The target is the antiterminator LoaP from Paenibacillus massiliensis, possibly just one domain of it, and the binder is a 112-residue nanobody.

Target sequence: MWYALCVKTGEEETVMNLLHKYLSANLLKCIVPKKMIPERKQGIFRDTMKLLFPGYIFVNTHITPEIYYTLRAVPNIHYMVCSGDHKKDQSFDCFSSIANEEMEWMLNLLNDQECITYSDIMKVNAKVRVISGPLKGQEAMIRRVDLRKRRVKLEIDFMGEPRCIDLGVNILAVIN

Starting nanobody: EVQLVESGGGLVQAGGSLRLSCVASGINFEDIAMAWYRQPPGNERDWVATIVGNYENYADSVKGRFTVSRDNAKNTLYLQMNSLEPEDTATYYCWDLQNGIWGQGTLVTVSS

Structure prediction before any mutation:
């Protein structure tokens, strides 16, 4: 099952590398999802790689007390995300897995390098049509297009909460 | 075949010290995650300490008194136990996360 680990911001890749070094993939697989995003400096767009969820890494494991105590020894891991009723007393069995559907949705957007690349879009009047790329078939989640920044804003439910994320796009055409 | 053999247990007075050893065979000991657990008489097995590479963590009940360490050249995991209390009386087990293997245990008895 998949779980979210809260880690020190800026240490996500370092923690992932430690987990991969000391635990075999059959015990625990770890990913740090990323996105390509366009940034404009001095009128020039550059492709920038950013974390999809800063401060979090995602692990696929069968959670046991032994796995849990091993994760607690790894530096810069703050906690494993608990269930939606997180105000209850912390116990070993409170850890919430990420719903398979949510996790599969995210994994399907990622390429082989765990990154969401640009989708090619057209804006037709007030609607966005995805021509190609990771967002094809996902138009219903797109809430806003920022033509100036070459981004779309998605609203998604992830880990039991609504979340807004910006993703980079290639704008092929604007048709009014 | 992977085997873990603990040693160094025994009878000790409260306030005393012991050093436990766990010798591993049949594995590449370097850089694996290992741990110490203990089972007090009539109770469930409790976590004591974990070592991952050079990083360590401890149960609150032993923090400051116990130190886990390893010697990769000797394929040996250690637990240095200081300021022992009667509540530390238990069978101590080492555990290899990678292979899911427990040792046979070594008994520590702390008399008051």
């Amino acid at each position: 099952m998949w779980y979210a680990l809260c880690v020190k911001t800026g240490e996500e890749e370092t923690v992932m590398n430690l987990l991969h070094k000391y635990l075999s993939a059959n015990l625990l697989k770890c990913i740090v999802p990323k996105k390509m995003i366009p940034e404009r400096k001095q009128g020039i767009f550059r492709d920038t790689m950013k974390l999809l969820f800063p401060g979090y890494i995602f692990v696929n494991t069968h959670i046991t007390p032994e796995i849990y105590y091993t994760l607690r020894a790894v530096p810069n891991i703050h906690y494993m995300v608990c269930s939606g009723d997180h105000k209850k007393d912390q116990s070993f069995d409170c850890f919430s897995s990420i719903a398979n559907e949510e996790m599969e949705w995210m994994l399907n957007l990622l390429n082989d390098q765990e990154c969401i690349t640009y989708s090619d879009i057209m804006k037709v009047n007030a609607k966005v049509r995805v021509i190609s790329g990771p967002l094809k078939g996902q138009e219903a989640m797109i809430r806003r297009v920022d033509l100036r920044k070459r981004r779309v804003k998605l609203e998604i439910d992830f880990m039991g909460e609504p979340r807004c994320i910006d993703l980079g796009v290639n704008i092929l055409a604007v048709i009014n | 075949e992977v085997q873990l053999v603990e040693s160094g247990g025994g009878l000790v007075q409260a306030g005393g010290s012991l050093r436990l050893s766990c010798v591993a065979s049949g594995i590449n000991f370097e850089d694996i995650a290992m741990a110490w657990y203990r089972q007090p008489p009539g109770n469930e097995r409790d976590w004591v300490a974990t070592i991952v590479g050079n990083y360590e963590n401890y149960a609150d009940s032993v923090k400051g008194r116990f130190t886990v360490s390893r010697d990769n050249a000797k394929n040996t995991l250690y637990l240095q136990m200081n300021s022992l209390e009667p509540e530390d009386t238990a069978t101590y087990y080492c555990w290899d996360l990678q292979n899911g293997i427990w040792g046979q245990g070594t008994l520590v008895t702390v008399s008051s």

The site on LoaP is mostly helical. One stretch supplies Leu18, Lys21 and Tyr22, followed by Leu23, Ser24 and Leu27 in a loop. Another supplies Pro65, Glu66, Ile67, Tyr69, Thr70, Arg72 and Ala73, followed by the loop residue Pro75. Numbering is sequential along each chain and follows no antibody scheme.

Every structure and binding change here is a computational prediction, not an observation. Each variant is built on, and compared with, the incumbent, meaning the best design so far.

The first variant combines Tyr55Phe and Leu97Met, and in predicted binding it is a large step backward. In the starting design, the binder's Tyr55, in CDR2, lies against the target's Leu18 and Pro75, while Leu97, in CDR3, meets the target's Leu23, Glu66, Ile67 and Thr70. One swap removes a hydroxyl and the other makes a branched side chain linear and flexible. Both look mild, yet the variant cannot be placed reliably, and neither can be singled out.

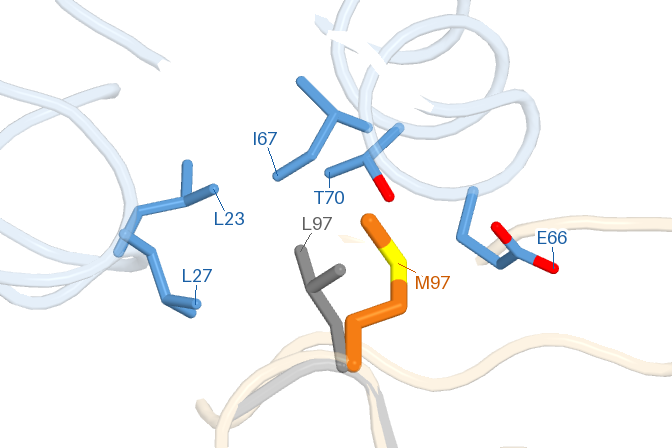
Leu97Met laid onto the earlier pose, with the old side chain gray, the new one orange, and target residues including Leu23, Ile67 and Thr70 blue. Each close-up shows one of several predicted models, with close polar atoms joined by dashes; the text goes by what most predictions agree on, which may be fewer bonds.

With Gly53Met and Leu97Phe, the binder's predicted hold loosens sharply. Gly53, in CDR2, only grazes the target's Tyr22, so methionine adds bulk near the interface just as phenylalanine enlarges position 97. Crowding is possible, but no dependable pose emerges to show it.

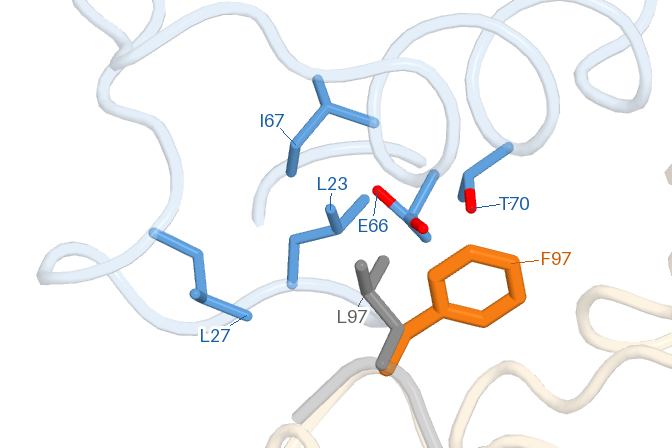
Leu97Phe laid onto the earlier pose, near the target's Leu23, Leu27, Ile67 and Thr70.

Asn57Gln together with Leu97Ile is predicted to hurt binding. The binder's Asn57, in CDR2, hydrogen-bonds to the backbone of the target's Arg72 and rests against Arg72 and Ala73. Glutamine, one carbon longer, still touches both but loses the bond. Isoleucine branches closer to the backbone than leucine and keeps only Thr70. The binder's Gln98 gains contact with the target's Tyr22, including a backbone hydrogen bond, which apparently does not make up for the losses.

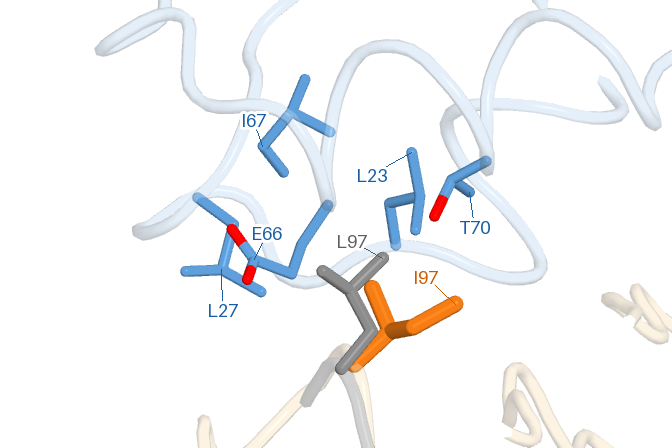
Leu97Ile beside the target's Leu23, Glu66, Ile67 and Thr70.

Against the incumbent, the Asn57Tyr variant loses heavily on predicted affinity. The bond to the target's Arg72 disappears, the ring meets Pro75 instead, and the nanobody adopts a different pose. Taken with the glutamine variant, this suggests that a short amide has the reach and geometry suited to that backbone.

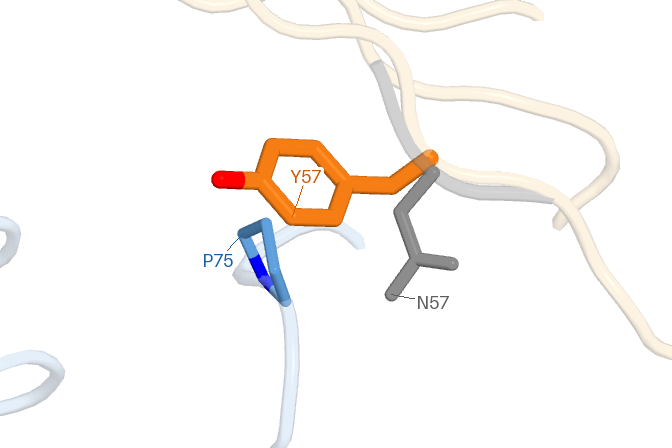
Asn57Tyr by the target's Pro75, with the old binder laid onto the new pose.

Following Thr50Leu and Leu97Tyr, the target is expected to be bound far worse. Thr50, in CDR2, sits against the target's small Ala73, where leucine may need more room. Tyrosine brings a ring and a hydroxyl to the largely nonpolar patch around Leu23 and Ile67. With the pose uncertain, either could be responsible.

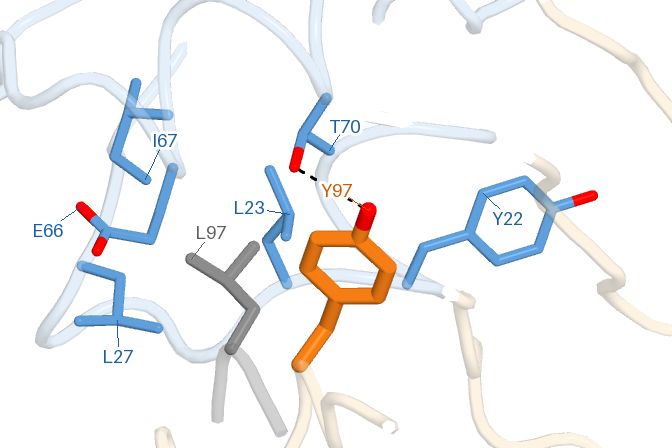
Leu97Tyr with the target's Tyr22, Leu23, Ile67 and Thr70.

For modelled binding, the pairing of Val52Ile and Tyr55Ser is strongly detrimental. Val52, in CDR2, touches the target's Tyr22, and isoleucine adds a carbon there. Serine gives up the ring that covered the target's Leu18 and Pro75. Losing that nonpolar surface is a plausible cost, though the swaps come together and leave no trustworthy pose.

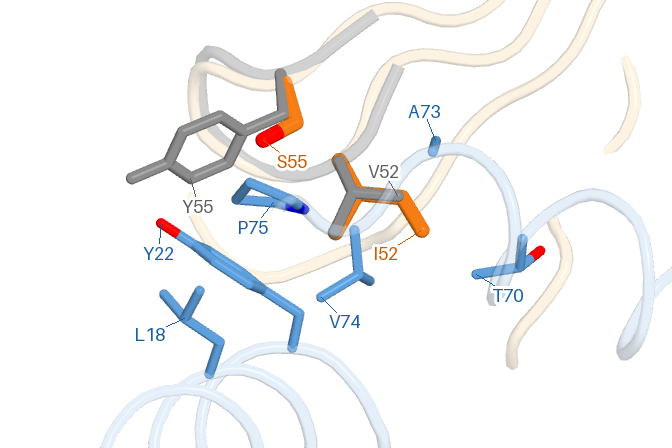
Val52Ile and Tyr55Ser laid onto the earlier pose, near the target's Leu18, Tyr22, Ala73 and Pro75.

In terms of predicted binding, Ala33Val is an improvement over the incumbent. Alanine at this CDR1 position scarcely reaches the target's Tyr22 and Thr70, whereas valine settles against both. Its extra methyl groups probably fill a small gap between the two helical stretches. The binder's Leu97 also picks up Leu27, and now rests on the target's Leu23, Leu27 and Thr70. This variant becomes the incumbent, and Val33 is carried forward.

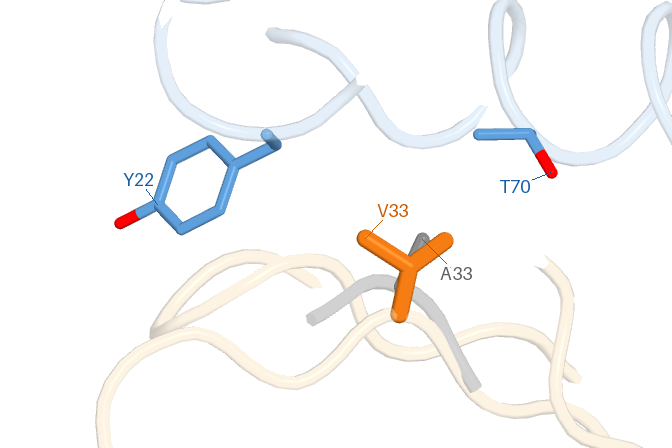
Ala33Val beside the target's Tyr22 and Thr70.

With Gly53Met and Gln98Thr, the computed grip on the target weakens greatly. Gln98, in CDR3, hydrogen-bonds to the target's Ser24, which the shorter threonine may be unable to reach. Methionine again replaces the glycine near Tyr22. The model finds no convincing arrangement, so the causes cannot be separated.

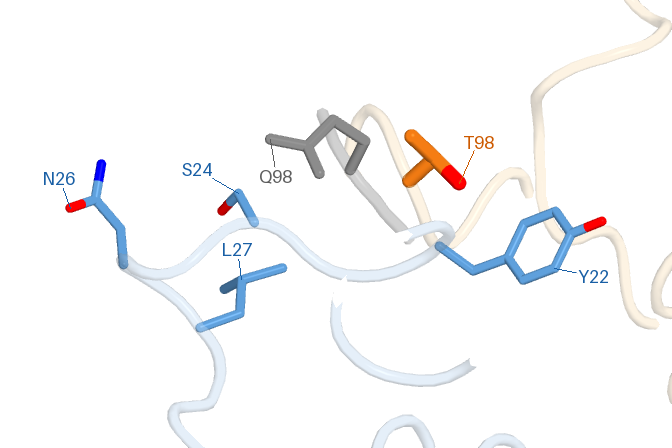
Gln98Thr near the target's Tyr22, Ser24, Asn26 and Leu27.

Combining Ile32Ser with Leu97Phe hurts predicted binding badly. Phe97 keeps the target's Leu23 and Leu27, and trades Thr70 for Glu66 and Ile67. Neither residue at position 32, in CDR1, touches the target consistently. The contacts do not explain so large a drop, although isoleucine might support the shape of its own loop.

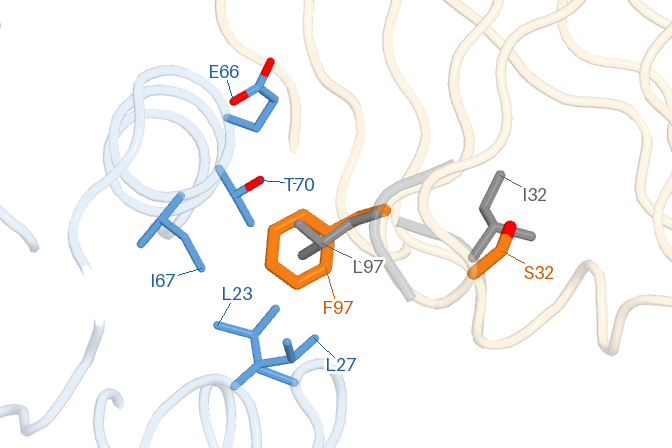
Leu97Phe and Ile32Ser, with the target's Leu23, Leu27, Glu66, Ile67 and Thr70.

The Tyr55Lys variant falls far behind the incumbent on predicted affinity. A flexible, charged chain replaces the flat ring against the target's Leu18 and Pro75, and the model can no longer place the binder with assurance. That nonpolar patch probably suits a ring, but the earlier phenylalanine variant, with its second swap, leaves open whether the hydroxyl matters too.

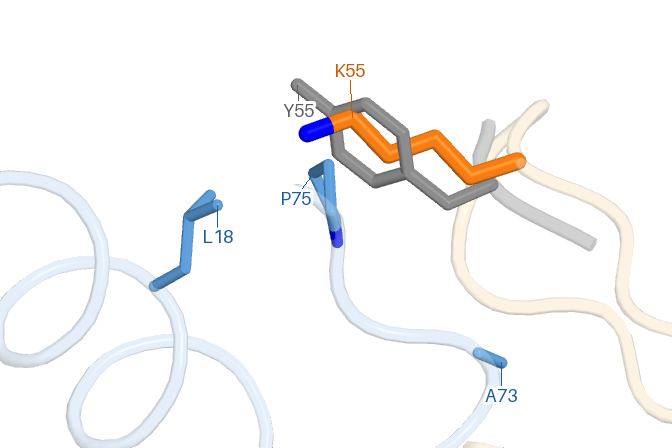
Tyr55Lys laid onto the earlier pose, near the target's Leu18, Ala73 and Pro75.

After Leu97Phe and Gln98Thr, the target is predicted to be bound much less well. Phe97 again meets the target's Leu23, Leu27, Glu66 and Ile67 and leaves Thr70. Thr98 makes no lasting contact, so the hydrogen bond to Ser24 is gone, while the binder's Val52 gains the target's Ala73. The lost bond may contribute, but so may the way the ring sits.

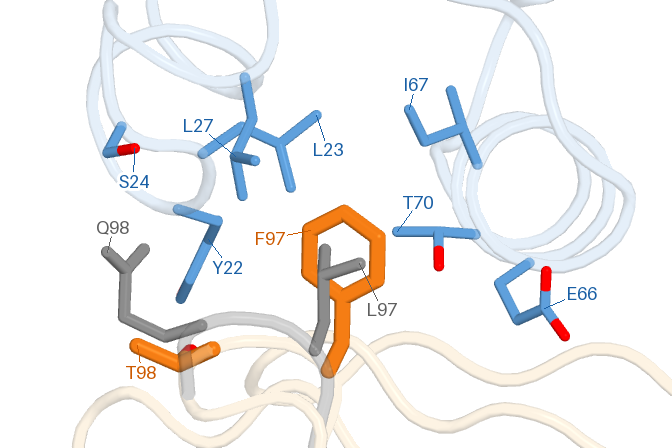
Leu97Phe and Gln98Thr, with the target's Leu23, Ser24, Leu27, Ile67 and Thr70.

For predicted binding, Leu97Phe with Gly100Gln is beneficial. Here Phe97 retains the target's Leu23, Leu27 and Thr70 and adds Ile67. In CDR3, Gly100 had no steady contact, whereas glutamine lies against Leu27. The binder's Val33 also gains Leu23, and its framework residues Tyr37 and Trp102 reach the target's Glu66.

Phenylalanine has fared poorly with other partners, so Gln100 may help it sit well, or may supply the gain itself. Neither swap is tested alone, and both are carried into the new incumbent.

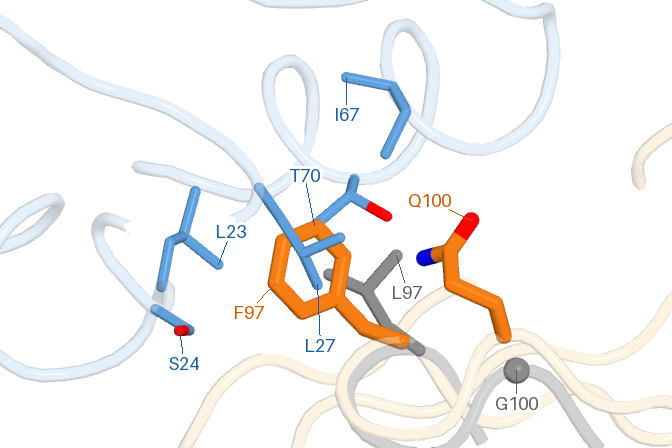
Leu97Phe and Gly100Gln with the target's Leu23, Leu27, Ile67 and Thr70.

Gly53Ala with Asn57Asp is a major step backward in modelled binding. Aspartate is about the size of asparagine, but lacks the amide group that can donate a hydrogen bond, which may matter at the target's Arg72 backbone. Alanine adds a methyl near Tyr22 and restricts the loop's backbone angles. No reliable pose distinguishes these possibilities.

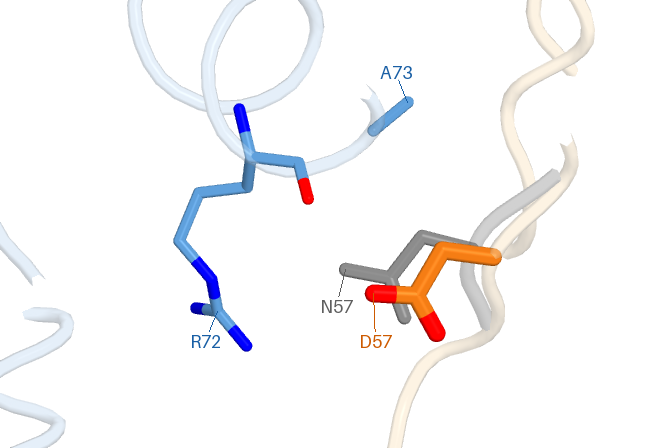
Asn57Asp laid onto the earlier pose, beside the target's Arg72 and Ala73.

With Asp31Arg, the predicted hold slackens severely. The binder's Asp31, in CDR1, rests against the target's Tyr22, close to Lys21. Arginine is much longer and reverses the charge, so crowding or repulsion from that lysine could be at work. The pose is too uncertain to confirm either.

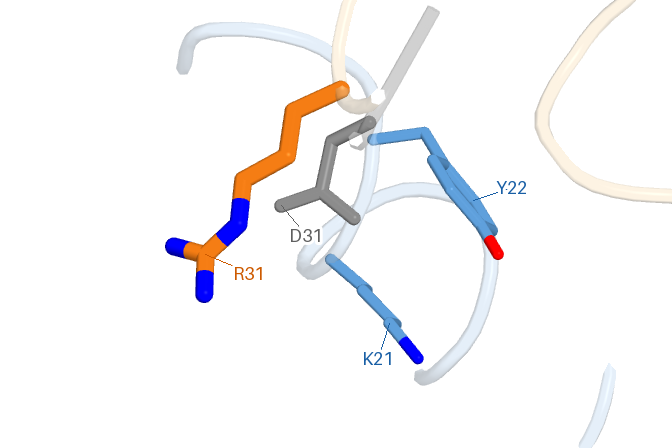
Asp31Arg laid onto the earlier pose, near the target's Lys21 and Tyr22.

The Phe97Arg swap is predicted to hurt binding greatly, and it leaves no well-defined pose. Phenylalanine sits among the target's Leu23, Leu27, Ile67 and Thr70. Burying a charge among those mostly nonpolar side chains is likely to be costly, even with Glu66 nearby.

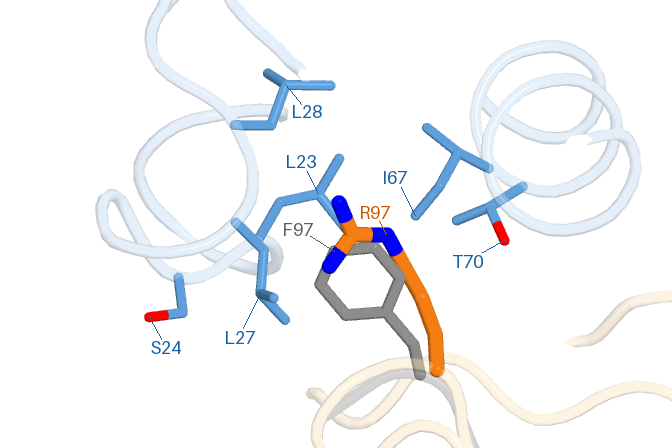
Phe97Arg laid onto the earlier pose, among the target's Leu23, Leu27, Ile67 and Thr70.

The best design overall carries Ala33Val, Leu97Phe and Gly100Gln. It is predicted to bind far better than the starting nanobody, and its interface is modelled with confidence.

Final nanobody: EVQLVESGGGLVQAGGSLRLSCVASGINFEDIVMAWYRQPPGNERDWVATIVGNYENYADSVKGRFTVSRDNAKNTLYLQMNSLEPEDTATYYCWDFQNQIWGQGTLVTVSS

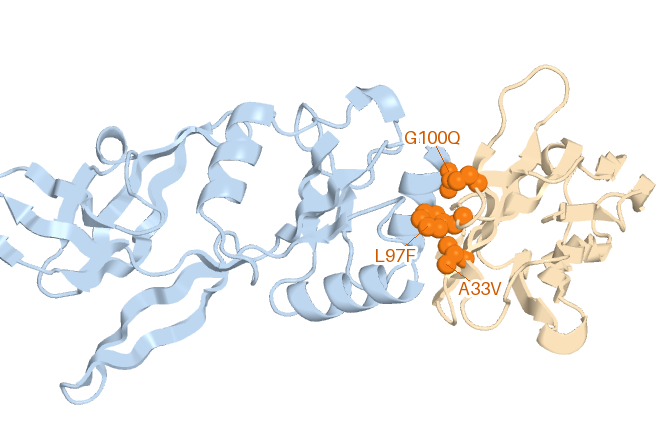
The whole final complex, with the target pale blue, the binder pale orange and the side chains changed by Ala33Val, Leu97Phe and Gly100Gln as orange spheres.

The predictions favor a binder that fits closely over this target's nonpolar surface. Position 33 suits a compact hydrophobic side chain, valine, against the target's Tyr22 and Leu23. Position 97 suits a hydrophobic residue facing Leu23, Leu27, Ile67 and Thr70, with phenylalanine favored only alongside Gln100, which also covers Leu27. In CDR2, they favor keeping Tyr55 over Leu18 and Pro75, and the short amide of Asn57 at the Arg72 backbone.

Around these, the binder's Asp31 and Val52 meet the target's Tyr22, Thr50 and Val52 meet Ala73, and Trp47 meets Tyr69. The binder's aromatic Tyr37, Trp95 and Trp102 gather at Glu66.

The clearest things to avoid, according to the predictions, are arginine at 31 or 97, lysine at 55 and tyrosine at 57. Swaps at Ile32, Thr50, Val52, Gly53 and Gln98 appear only in losing pairs, so keeping those residues is prudent, although their individual importance remains unresolved.